# Designing a minibinder for a VOC family protein from Actinomycetes

Target sequence: MSDRRVLDHVGMNVPDLEEAVAFFSAHFAAKEVFRLPRIDGGTQRLGAPDDAAFALVMLDIGGARVELIQWWSAGATGEAPPRADLPGGTHLGIEVDDVPGTLAALESVPGVGVVGRPVTFAEGPTPGMTNAFVTTPWGCLIELLSWGQPQQS

Starting binder sequence: MSDDVFASEAERERFEAYLASARAIAEQMKANGYGPNKREILGYLLFMVGDMPNADEIREEAKKFVADLDA

All structures and outcomes here come from computation; no affinity has been measured.

## Candidate 1

What happens if the binder changes M to W at position 29, N to T at 32, E to Q at 40 and F to L at 47?

Prediction: It binds more weakly than the starting design, which remains the running best. No reliable pose emerges. Q40 lacks the charge for the original salt bridge with target R65, though any of the four substitutions could be responsible.

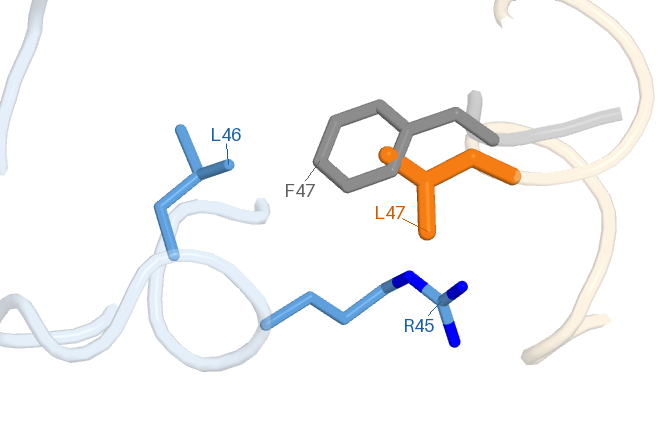
F to L at position 47, overlaid on the earlier pose near target R45 and L46, with the old side chain gray, the new orange and target residues blue. Throughout, dashed lines are the polar contacts of just the one model drawn; only those that persist from model to model count as bonds in the text.

## Candidate 2

How do N to Y at position 32 and R to D at 39 fare?

Prediction: Affinity decreases, and the placement is uncertain. Binder N32 hydrogen-bonded to the backbone of target E32 and V33, where a bulky ring may fit poorly. Removing the like-charge pairing of binder R39 with target R4 brings no net gain.

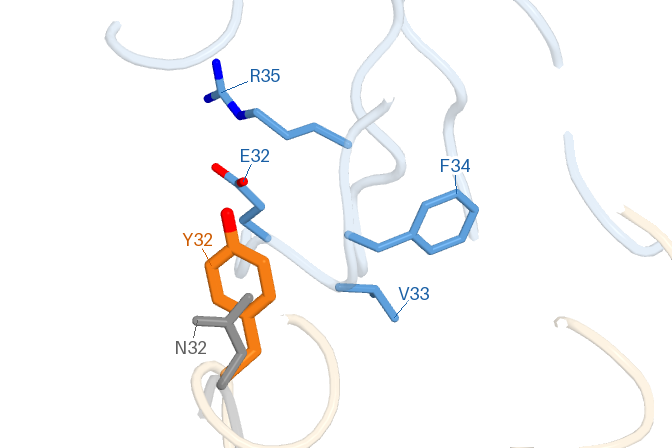
N to Y at position 32, overlaid on the earlier pose near target E32, V33 and F34.

## Candidate 3

What about I to Y at position 25 with F to Y at 47?

Prediction: The pair is damaging and leaves no dependable pose. Binder I25 rested against target F34 and L36, and binder F47 against target L46. These nonpolar contacts may not suit larger, hydroxyl-bearing side chains.

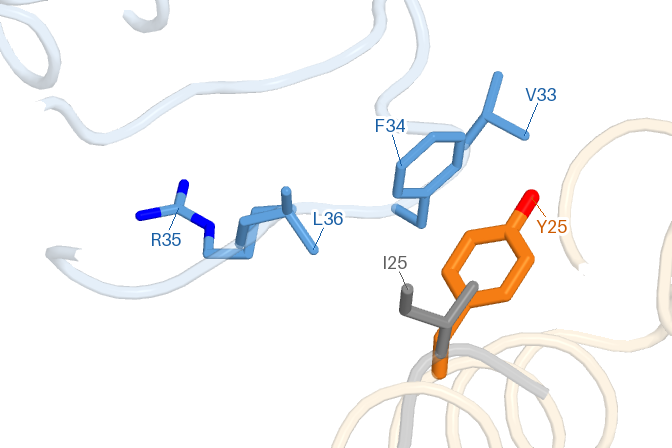
I to Y at position 25, overlaid on the earlier pose near target F34 and L36.

## Candidate 4

What follows from I to R at position 25, N to D at 32, Y to M at 34 and R to M at 39?

Prediction: Binding weakens, with the pose unresolved. Binder R25 would bring charge to a hydrophobic patch, and D32 lacks the amide that can donate hydrogen bonds to the target backbone.

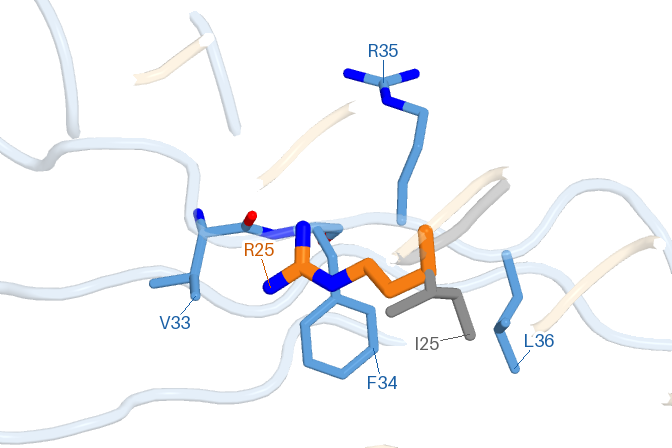
I to R at position 25, overlaid on the earlier pose near target F34 and L36.

## Candidate 5

How does the binder respond to M to Y at position 29, Y to K at 34, F to I at 47 and D to E at 51?

Prediction: Affinity decreases. The original residues touched target F34, V33, L46 and R45, respectively. Without a trustworthy new pose, the cause stays open.

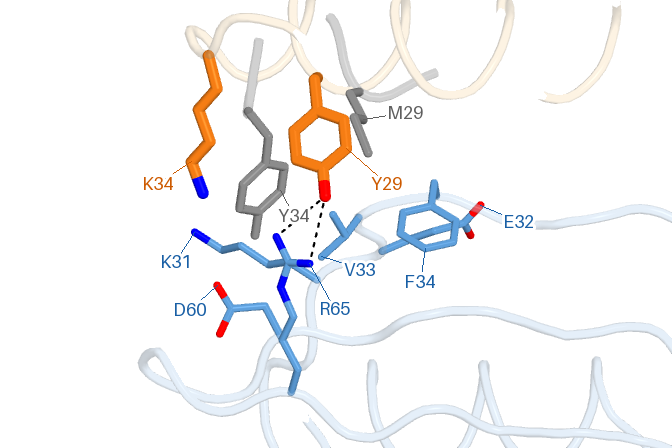
Y to K at position 34 and M to Y at 29, near target K31, V33, F34 and D60.

## Candidate 6

What do Y to S at position 34 and G to K at 50 do?

Prediction: They reduce affinity, and no clear pose results. Serine offers little of the surface binder Y34 laid against target K31, V33 and D60. Binder G50 grazed target R45, which might repel a lysine.

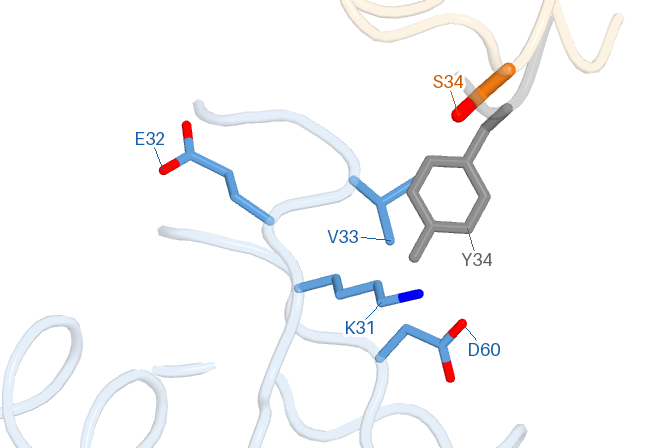
Y to S at position 34, overlaid on the earlier pose near target K31, V33 and D60.

## Candidate 7

What is the effect of Q to S at position 28 with M to L at 48?

Prediction: The candidate binds more tightly and becomes the running best. Binder S28 still touches target F34 and hydrogen-bonds to the backbone of target R35, while binder L48 keeps contact with target I39. The shorter side chains may let the helices settle: binder Y18 and A24 now reach target I39 and P37, although binder Y34 loses target K31 and D60.

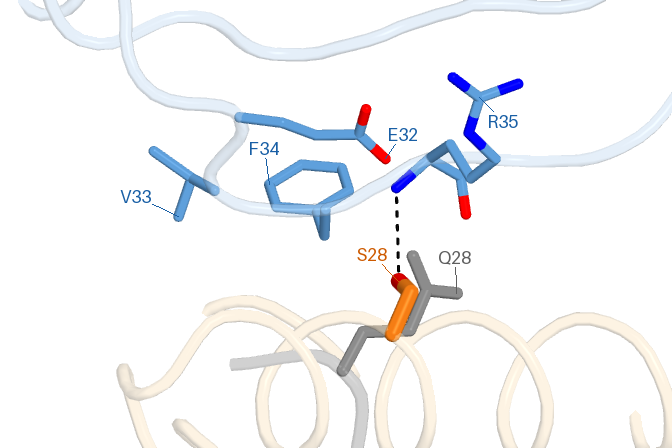
Q to S at position 28, near target F34 and R35.

## Candidate 8

On this background, how do I to Y at position 25 and E to Q at 40 fare?

Prediction: Binding weakens, with no credible pose. Tyrosine may crowd target F34 and L36, and glutamine cannot keep the salt bridge to target R65.

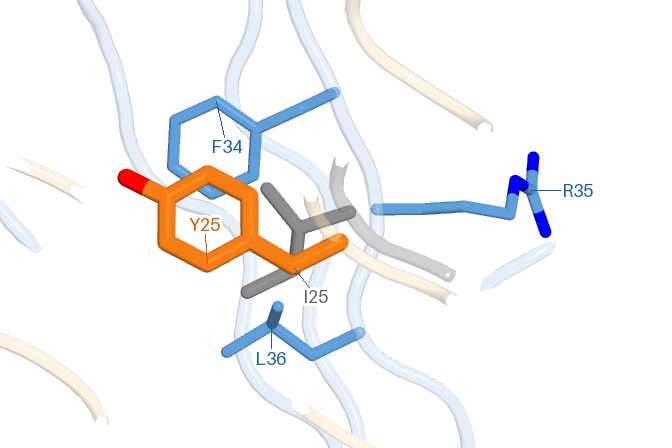
I to Y at position 25, near target F34 and L36.

## Candidate 9

What comes of S to A at position 21 and G to P at 35?

Prediction: Affinity increases, and both carry forward. Binder S21 only brushed target L36 and I39, whereas nonpolar A21 sits against target I39. Binder P35 makes no lasting contact but may stiffen its loop. Binder L48 also gains target F54, and binder Y18 hydrogen-bonds to the backbone of target G42.

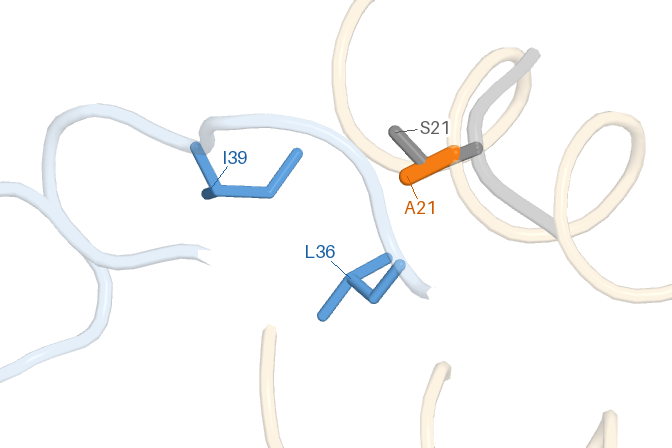
S to A at position 21, near target L36 and I39.

## Candidate 10

What happens with N to A at position 32, E to F at 40, L to I at 46 and F to K at 47?

Prediction: The set is severely damaging, and the pose is unreliable. It removes the polar side chains facing target V33 and R65, and puts a positive charge where binder F47 lay against target R45 and L46.

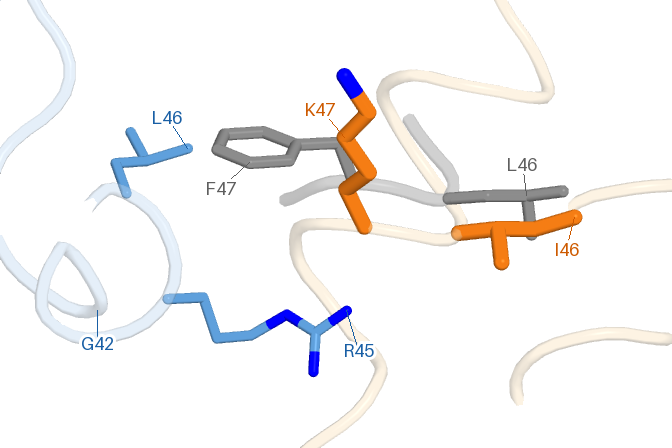
F to K at position 47 and L to I at 46, near target R45 and L46.

## Candidate 11

How about N to E at position 32, Y to F at 34, F to R at 47 and D to E at 51?

Prediction: Affinity falls sharply, with no convincing pose. Like charges could be involved: binder E32 would neighbor target E32, and binder R47 would face target R45.

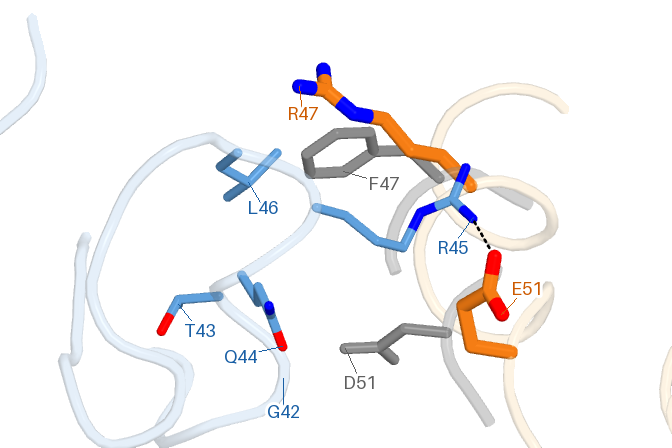
F to R at position 47 and D to E at 51, near target G42, R45 and L46.

## Candidate 12

What results from Y to W at position 18 and F to M at 47?

Prediction: The candidate binds more weakly. Binder W18 still touches target I39 but lacks tyrosine's hydrogen bond to target G42. Binder M47 keeps target L46 and makes a backbone hydrogen bond to target R45, but may fill the site less well than a ring.

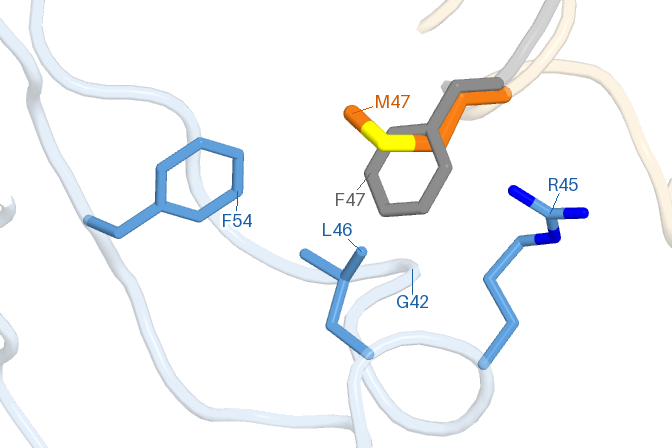
F to M at position 47, near target R45, L46 and F54.

## Candidate 13

What do A to E at position 10, P to V at 36, M to L at 52 and D to G at 68 do?

Prediction: Together they are advantageous and join the running best. None steadily touches the target before or after, so any effect is presumably indirect. Binder D51 gains a hydrogen bond to the backbone of target G42, and binder N32 one to that of target E32.

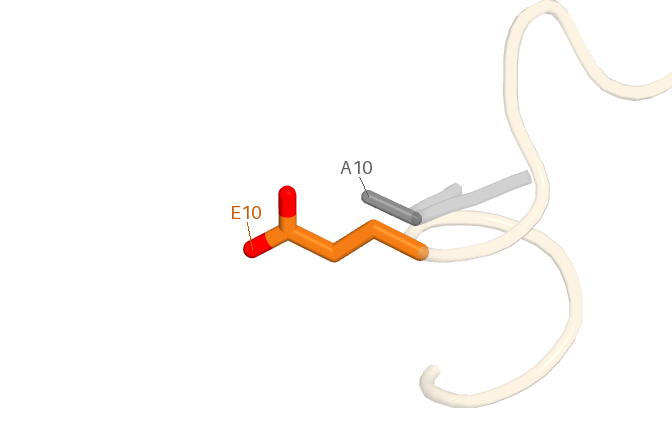
A to E at position 10, with no target residue close enough to draw.

## Candidate 14

What follows from S to N at position 2, A to Q at 26, P to E at 53 and R to E at 59?

Prediction: They enhance affinity and are kept. All lie outside the interface, so direct contacts do not explain the gain. Binder F47 picks up target G42 and F54, while binder Y18 loses its hydrogen bond to target G42 and binder A21 leaves target I39.

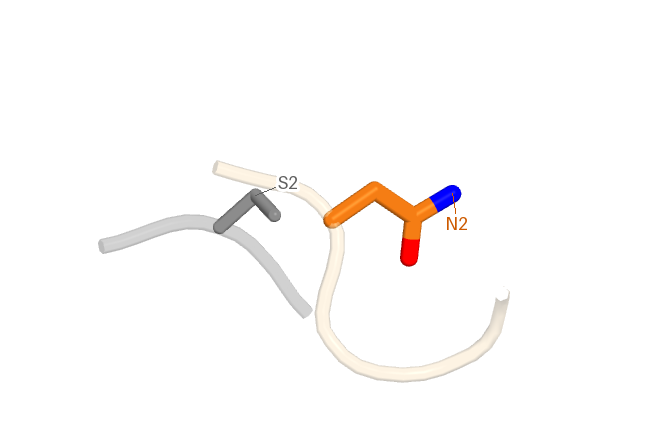
S to N at position 2, with no target residue close enough to draw.

## Candidate 15

How do I to V at position 25 and Y to S at 44 fare?

Prediction: Binding is much weaker. Binder V25 retains target F34 and L36. Binder S44, however, loses tyrosine's packing against target F34, L56 and E67 and its hydrogen bond to E67, making it the likelier cause.

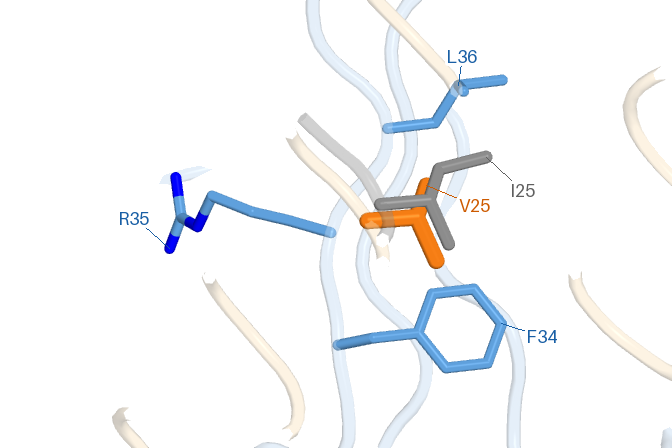
I to V at position 25, near target F34 and L36.

## Candidate 16

What is the effect of A to G at position 17 with I to T at 25?

Prediction: Affinity drops steeply. The smaller, polar T25 keeps target F34 and hydrogen-bonds to the backbone of target R35, but loses target L36. Binder G17 gives up a glancing contact with target I39 and may loosen the first helix.

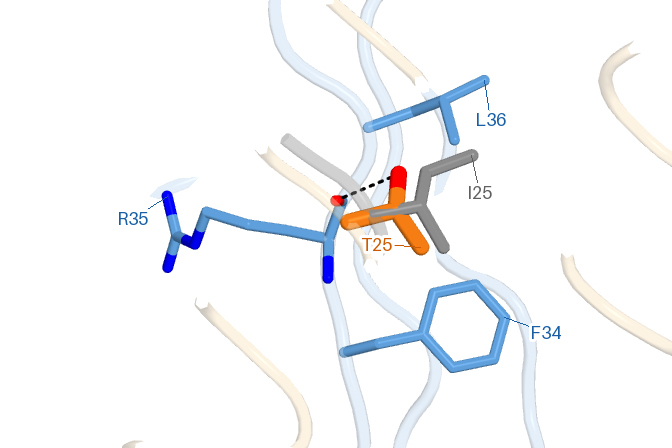
I to T at position 25, near target F34, R35 and L36.

## Candidate 17

What comes of Y to D at position 18 and M to R at 29?

Prediction: The pair is strongly damaging. Binder D18 loses the ring's contact with target I39. Binder R29 keeps target F34 and adds target V33, but brings its positive charge close to target R65, probably at a cost.

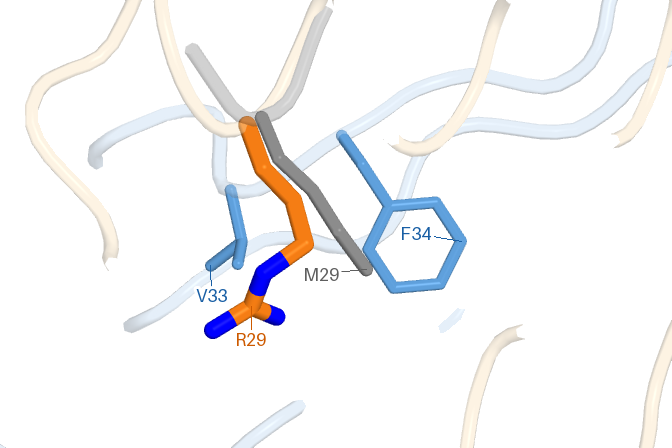
M to R at position 29, near target V33 and F34.

## What the predictions favor

The best design is candidate 14, which includes the substitutions from candidates 7, 9 and 13. It has a confidently modelled interface and is predicted to bind far more tightly than the start.

Final binder sequence: MNDDVFASEEERERFEAYLAAARAIQESMKANGYPVNKREILGYLLFLVGDLENADEIEEEAKKFVAGLDA

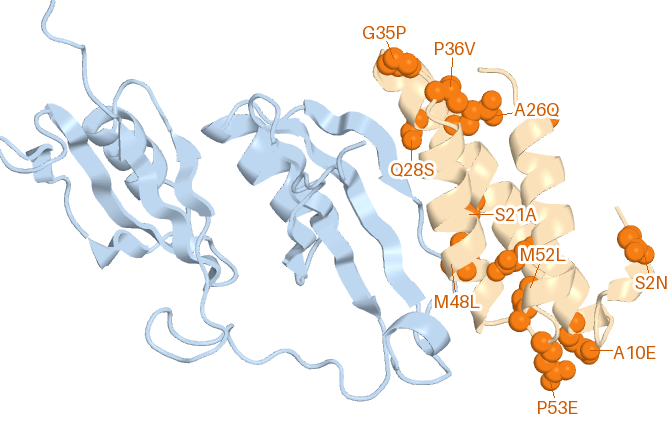
The final complex, with the target pale blue, the binder pale orange and side chains that differ from the start as orange spheres.

The predictions favor hydrophobic coverage of target F34, L36, I39, L46 and F54. The binder supplies it with aliphatic I25 and L48, flexible M29 and aromatic Y18, Y44 and F47. Small residues suit binder positions 21 and 28.

Around that core, they favor precise polar partners: binder S28 and N32 for the backbone of the target's strand, binder E40 for target R65, the hydroxyl of binder Y44 for target E67, and binder D51 for the target's backbone from G42 to Q44.

They disfavor replacing binder I25, N32 or F47, shrinking binder Y18 or Y44, and placing positive charge near target R45 or R65. Because every candidate combines substitutions, these preferences are inferences rather than isolated effects.